# Nanobody design against ribosomal protein S18-alanine N-acetyltransferase

The target is ribosomal protein S18-alanine N-acetyltransferase from Oceanospirillaceae.

Target sequence: METSSSIKKRPIDCTVRFAQKSDLNDILRVEQTGYPFPWSQGVFQDCFKPNYYFLVLESSAIGLMGYSVVSNIVGEAHLLNICIDDKFREQGFGQYLLEQTIAHCISDACELMLLEVRVSNGSAIHLYQKLGFTELGIRKNYYPGEGGREDALVLQLPLIQTKIDERV

Starting nanobody sequence: QVQLAESGGGLVQPGGSLRLSCSASGGSGTVIIMGWYRQAPGKQRELVASIILDPTGKTNYADSVKGRFTISRDNVEKRVYLEMNNLKPEDTAVYYCNARTVLGRYWGQGTQVTVSS

Predicted starting complex, target first:
Amino acid sequence: METSSSIKKRPIDCTVRFAQKSDLNDILRVEQTGYPFPWSQGVFQDCFKPNYYFLVLESSAIGLMGYSVVSNIVGEAHLLNICIDDKFREQGFGQYLLEQTIAHCISDACELMLLEVRVSNGSAIHLYQKLGFTELGIRKNYYPGEGGREDALVLQLPLIQTKIDERV
Amino acid sequence: QVQLAESGGGLVQPGGSLRLSCSASGGSGTVIIMGWYRQAPGKQRELVASIILDPTGKTNYADSVKGRFTISRDNVEKRVYLEMNNLKPEDTAVYYCNARTVLGRYWGQGTQVTVSS
Repeated sequence: METSSSIKKRPIDCTVRFAQKSDLNDILRVEQTGYPFPWSQGVFQDCFKPNYYFLVLESSAIGLMGYSVVSNIVGEAHLLNICIDDKFREQGFGQYLLEQTIAHCISDACELMLLEVRVSNGSAIHLYQKLGFTELGIRKNYYPGEGGREDALVLQLPLIQTKIDERV
Repeated sequence: QVQLAESGGGLVQPGGSLRLSCSASGGSGTVIIMGWYRQAPGKQRELVASIILDPTGKTNYADSVKGRFTISRDNVEKRVYLEMNNLKPEDTAVYYCNARTVLGRYWGQGTQVTVSS
């Protein structure tokens, strides 16, 4: 299995920065590649409010490749959306963007990250569990779907250490 | 396990300057944040400065050091620096380098900084 070498070797030089309103058209394009029920422009526009972390992954050679949205409510970070353009999936960019998103939440002293994910999305669940997310519960019939509604798995990730003076 | 090596502490007069250095090596996780904490005798360890290790380079500073201390990094060597200017007696402490992965927190052995006349 070549998982770690595939994840480590990104052939494209890319960066993470805060989203700007001028990114919206590219964000909407990428959103449509990733979700059967995409967010509207209005929903993304609301994410420029101060309590959101709205990040984009981009390359000078390619342009916008992905984005993430977190809402921060008194130290509780909720990962609302994360998407990589379908052309660049399975190359480690999703993990990179998620790690950088978590870093921003940690930097702002968030204590906990929460997310929902479709129970059928095994690859996303595997990535989240690899990064230390654990199951909190299930929300029945949370997501729309083609064959009827689908349950969401609720996952959590603690972001703070209980004792700072303990050595690891 | 991520291993951290600190250097640059010492004795300096009030108003003086020091530069701390820390390098990270080893470990299986991606280091996403590095920074400096300090602990004075009888006090709890407190954040001094931190920097995200992505190209944004977003920094945080304790209020007590803003405008006097600057954290920076060298991406090639996984190294961070703390430039400490206009040092005051209340800056006297053991300074610890810290590194974060998503799953772990790692600490250096600490380097003593003493500011006295």

All structures and outcomes here are computed predictions, untested by experiment.

## CDR2 and its neighbouring loops

What happens when the nanobody, numbered sequentially, takes G to A at position 29, P to R at position 55 and K to R at position 58?

Prediction: Affinity is expected to drop sharply, so the starting design remains the parent sequence. There, G29 has no steady contact, P55 rests against target T15, and K58 forms a salt bridge with target D108. The candidate cannot be placed reliably on the target, so its contacts offer no explanation.

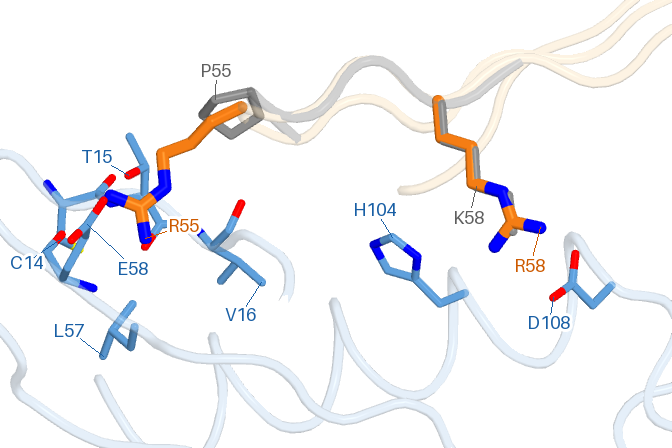
K to R at position 58 and P to R at position 55, overlaid on the parent's pose near target T15 and D108, with old side chains gray, new ones orange and target residues blue. The close-ups each come from a single predicted structure, whose polar contacts are dashed; the text follows the consensus of the predictions, so the two can differ.

How does K to R at position 58 fare alongside G to S at position 104 and R to Q at position 105?

Prediction: This candidate is expected to enhance affinity and becomes the parent sequence. R58 keeps the salt bridge to target D108, reaches target F18 and hydrogen bonds to target H104. In CDR3, S104 makes no steady contact, Q105 only grazes target Q161, where arginine sat closely, and R100 loses a hydrogen bond to the target backbone. Arginine's broad charged tip at position 58 may help, though the previous candidate shows that it is not sufficient.

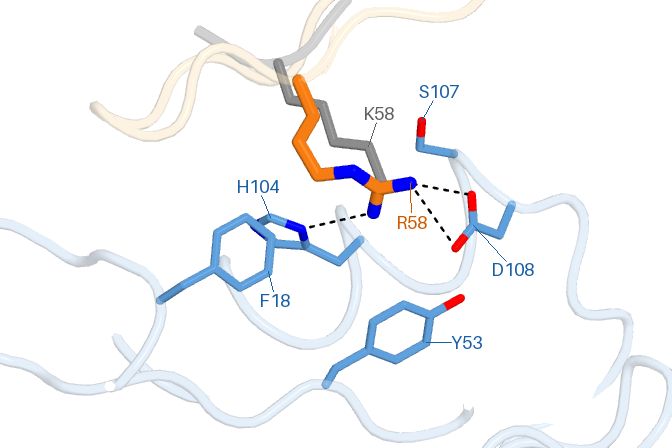
K to R at position 58, beside target F18, H104 and D108.

What follows from D to E at position 54 and P to V at position 55?

Prediction: The pair is expected to reduce affinity and is dropped. D54 hydrogen bonds to target H104, whereas the longer E54 bonds to target Y96. V55 still meets target T15, but the nanobody shifts and R58 also leaves target H104. New contacts elsewhere apparently do not compensate.

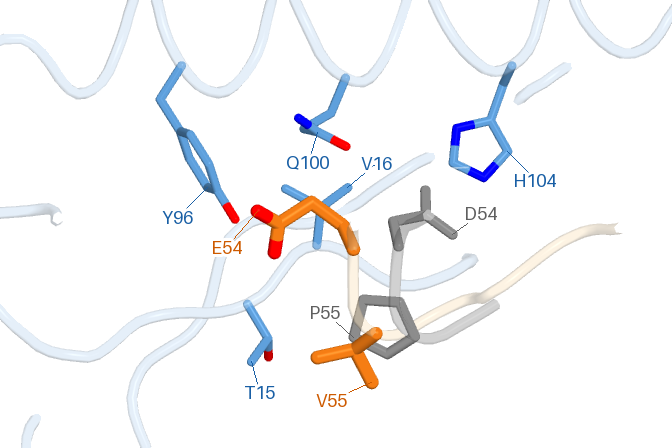
D to E at position 54 and P to V at position 55, near target T15, Y96 and H104.

What about I to V at position 33, D to S at position 54 and L to I at position 103?

Prediction: A large loss of affinity is expected, and the parent sequence stands. Its I33 lies against target A103 and I106, D54 bonds to target H104, and L103 meets target L131. No dependable binding arrangement emerges for the candidate. The shorter valine and serine may fail to reach their partners.

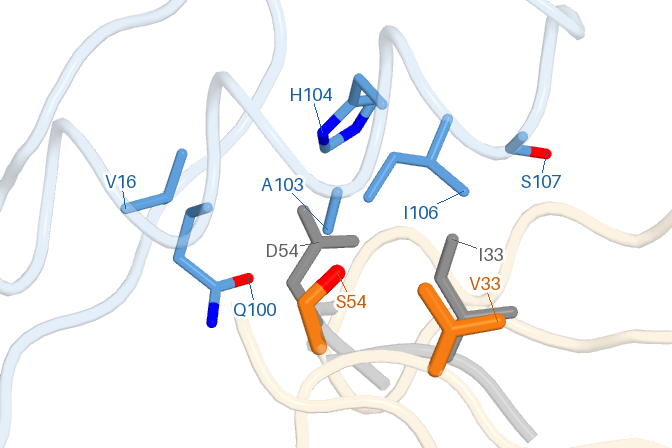
I to V at position 33 and D to S at position 54, by target A103, H104 and I106.

How do I to S at position 52 and T to E at position 56 affect binding?

Prediction: Expected affinity falls, so neither change is kept. I52 covers A103, H104 and S107 on the target helix, a patch that the small, polar serine only brushes. E56 retains target F18 but loses threonine's contacts with target R17 and H104. Poorer coverage of the helix is a plausible cause.

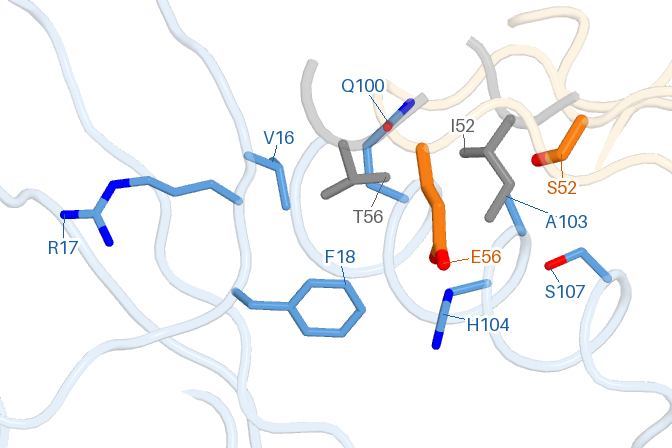
T to E at position 56 and I to S at position 52, with target F18, A103 and H104.

What is the effect of D to E at position 54, P to I at position 55 and R to K at position 58?

Prediction: Together they are expected to reduce affinity greatly and are discarded. In the parent sequence, D54 and R58 both hydrogen bond to target H104, and P55 meets target T15. The candidate's placement is uncertain, but altering both bonding partners while removing a rigid proline could unsettle CDR2.

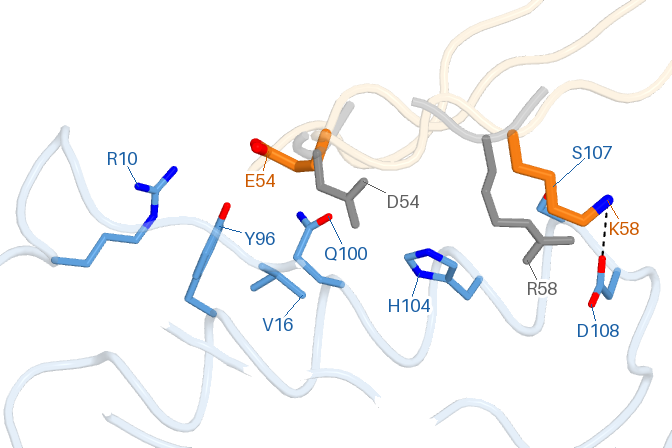
D to E at position 54 and R to K at position 58, around target Q100, H104 and D108.

## Facing the target helix

What comes of I to L at position 33 and I to L at position 52?

Prediction: Much weaker binding is expected, leaving the parent sequence unchanged. Both isoleucines press against the helix around target A103, while the candidate has no reliable fit. Leucine is similarly hydrophobic but branches farther from the backbone, suggesting that shape matters at one or both positions.

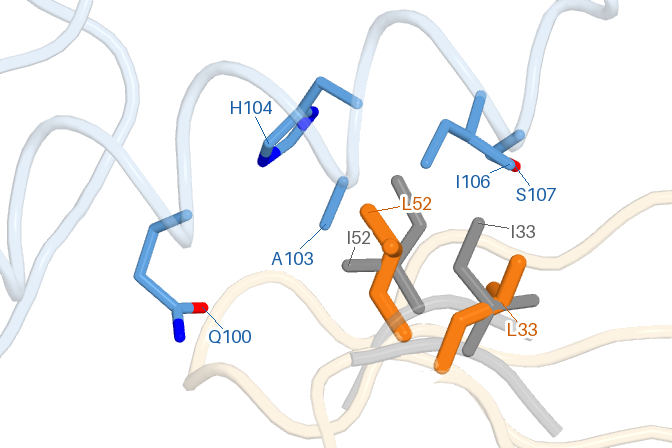
I to L at positions 52 and 33, facing target A103, H104 and I106.

How does I to L at position 52 fare with P to V at position 55 and Q to R at position 105?

Prediction: This combination is expected to reduce affinity steeply and is set aside. It alters I52 on the target helix, P55 at target T15 and the lightly engaged Q105, and no convincing complex results. Since the starting design accommodates R105, suspicion falls on the CDR2 changes.

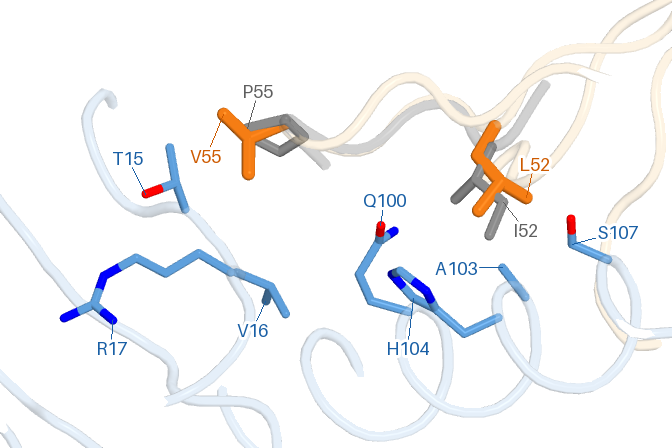
I to L at position 52 and P to V at position 55, near target T15, A103 and H104.

What happens with I to V at position 32 and T to G at position 56?

Prediction: The pair is expected to enhance affinity greatly, giving a new parent sequence. V32 keeps isoleucine's contacts with target E99 and A103. G56 trades threonine's contacts with target R17, F18 and H104 for a backbone hydrogen bond to target T15. The nanobody shifts, and D54 exchanges its bond to target H104 for one to the backbone of target V16. Glycine's flexibility may let CDR2 settle against this strand, although neither change is tested alone.

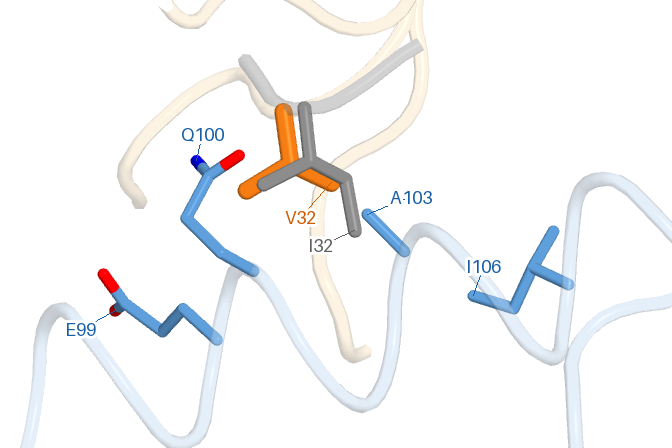
I to V at position 32, beside target E99 and A103.

What do V to I at position 32 and R to M at position 100 do?

Prediction: A gain in affinity is expected, and both changes enter the parent sequence. I32 keeps target A103 but loses target E99. M100 gives up arginine's contact with target I106 and its hydrogen bond to the backbone of target I160, lying instead against target I160 and T162. A flexible nonpolar chain plausibly suits that loop. Elsewhere, R45 meets target I164 and the L53 backbone bonds to target Q100.

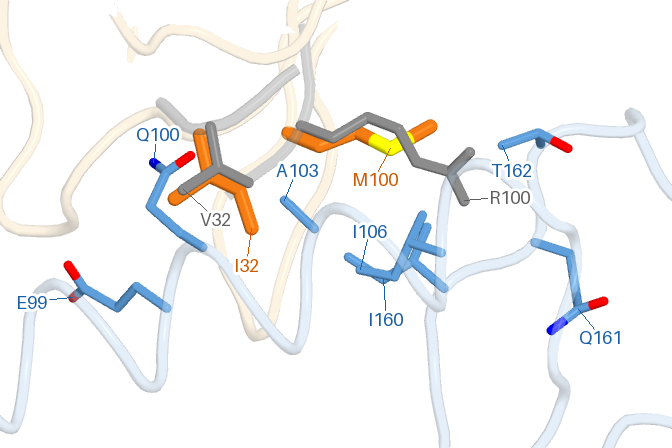
R to M at position 100 and V to I at position 32, with target A103, I160 and T162.

## Across the target's strand, helix and loop

How does the design respond to I to N at position 52 and D to L at position 54?

Prediction: Expected affinity falls sharply, so the parent sequence stays. Its I52 covers target A103 and H104, while D54 hydrogen bonds to target T15, Y96 and the V16 backbone. The candidate finds no clear placement, perhaps because asparagine puts a polar group on the helix patch and leucine's side chain cannot form hydrogen bonds.

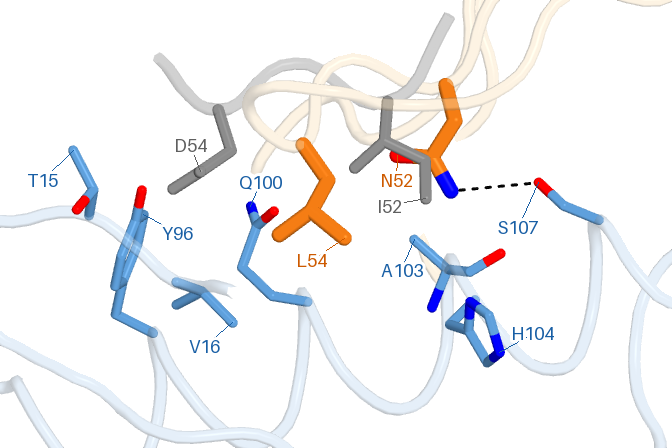
D to L at position 54 and I to N at position 52, near target T15, Y96 and A103.

What results from D to E at position 54, R to K at position 58 and M to R at position 100?

Prediction: These changes are expected to reduce affinity substantially and are not kept. E54 bonds to target V16 and Y96 but no longer to T15. K58 retains the salt bridge to target D108 without arginine's bond to the target H104 backbone. Position 100 swaps target I160 and T162 for I106 and L159. The nanobody shifts and loses the backbone bonds made by L53 and G56, suggesting that CDR2 sits less snugly.

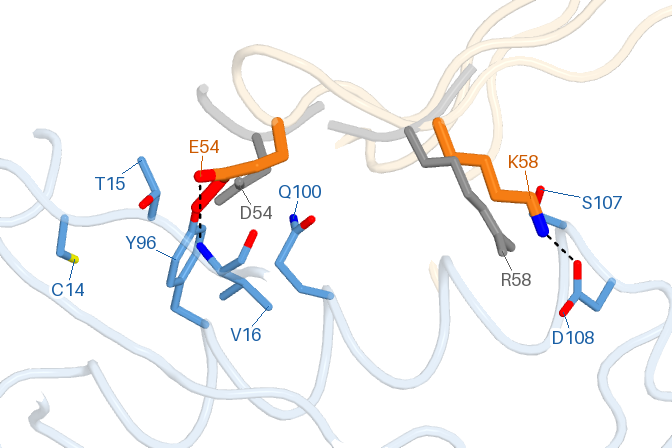
D to E at position 54 and R to K at position 58, with target T15, Y96 and D108.

What about I to V at position 32, R to F at position 58 and S to A at position 104?

Prediction: Lower affinity is expected, and the parent sequence is retained. F58 leans on target H104 and S107 but cannot form arginine's salt bridge with target D108, a likely cost. V32 regains target E99, and A104, like serine, only skims target I160.

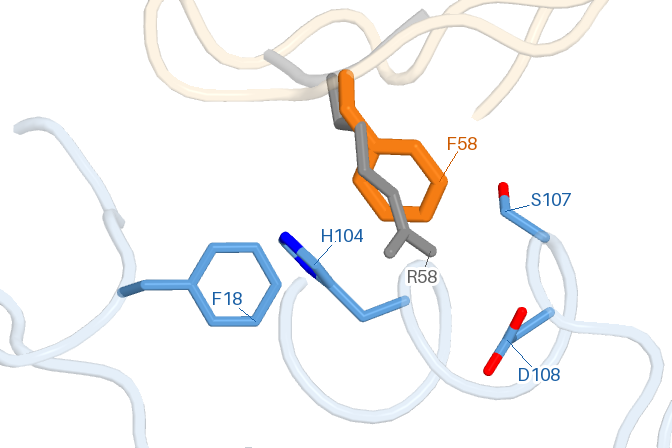
R to F at position 58, beside target H104, S107 and D108.

How do I to P at position 32 and T to S at position 101 fare?

Prediction: They are expected to reduce affinity greatly, and neither is carried forward. P32 still meets target A103 and S101 remains marginal, so direct contacts explain little. However, I52 loses target A103, and L53 and D54 lose bonds to target Q100 and T15, respectively. Proline may distort CDR1 and disturb the adjacent CDR2.

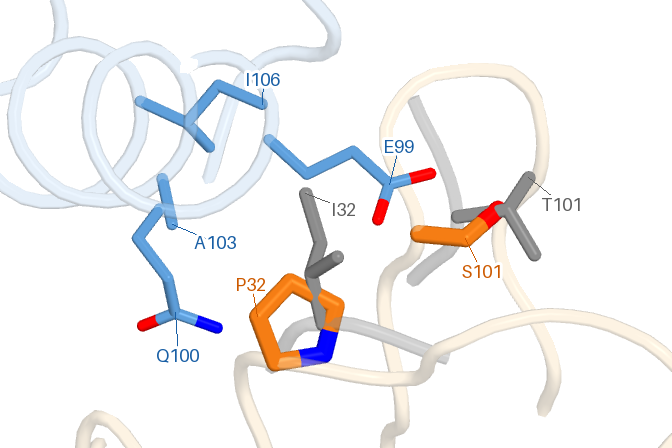
I to P at position 32 and T to S at position 101, near target A103 and I106.

What follows from I to R at position 52 and L to V at position 103?

Prediction: Binding is expected to be far weaker, so the parent sequence stands. I52 sits against target A103 and H104, whereas L103 makes only glancing contacts around target L131. The candidate cannot be positioned with confidence, possibly because a long, charged arginine fits poorly against the helix.

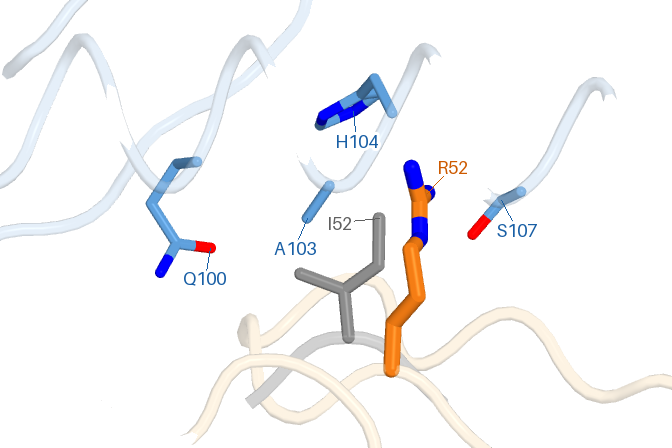
I to R at position 52, facing target A103, H104 and S107.

## The whole interface

The best design carries T to G at position 56, K to R at position 58, R to M at position 100, G to S at position 104 and R to Q at position 105. Its interface is modelled with confidence, and its expected affinity is far above that of the start.

Final sequence: QVQLAESGGGLVQPGGSLRLSCSASGGSGTVIIMGWYRQAPGKQRELVASIILDPGGRTNYADSVKGRFTISRDNVEKRVYLEMNNLKPEDTAVYYCNAMTVLSQYWGQGTQVTVSS

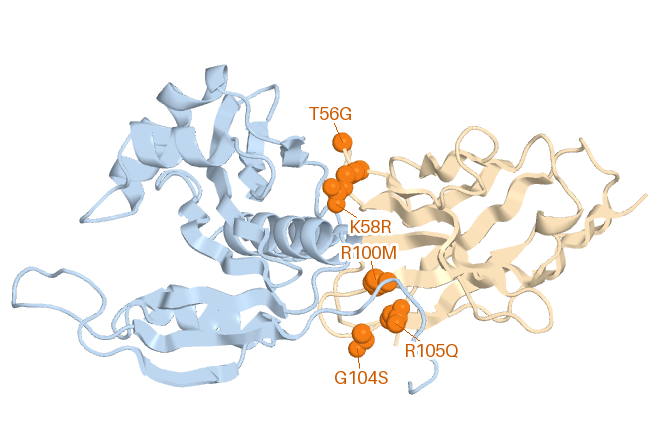
The final complex, with the target pale blue, the nanobody pale orange and side chains that differ from the start as orange spheres.

Against the target helix around A103, the predictions favor branched hydrophobic side chains: isoleucine at nanobody positions 33 and 52, and isoleucine or valine at 32. At the target strand bearing T15 and V16, they favor the short, hydrogen-bonding D54, the rigid P55 and the flexible G56. Nanobody R58 pairs with target D108, while M100 and framework residues Y37, Q44 and R45 line the target loop from I160 to E166.

The predictions disfavor reshaping I33, replacing I52, D54 or P55 even with similar residues, removing the positive charge at position 58, and putting proline at 32. Because every candidate combines changes, these preferences for individual positions remain inferences.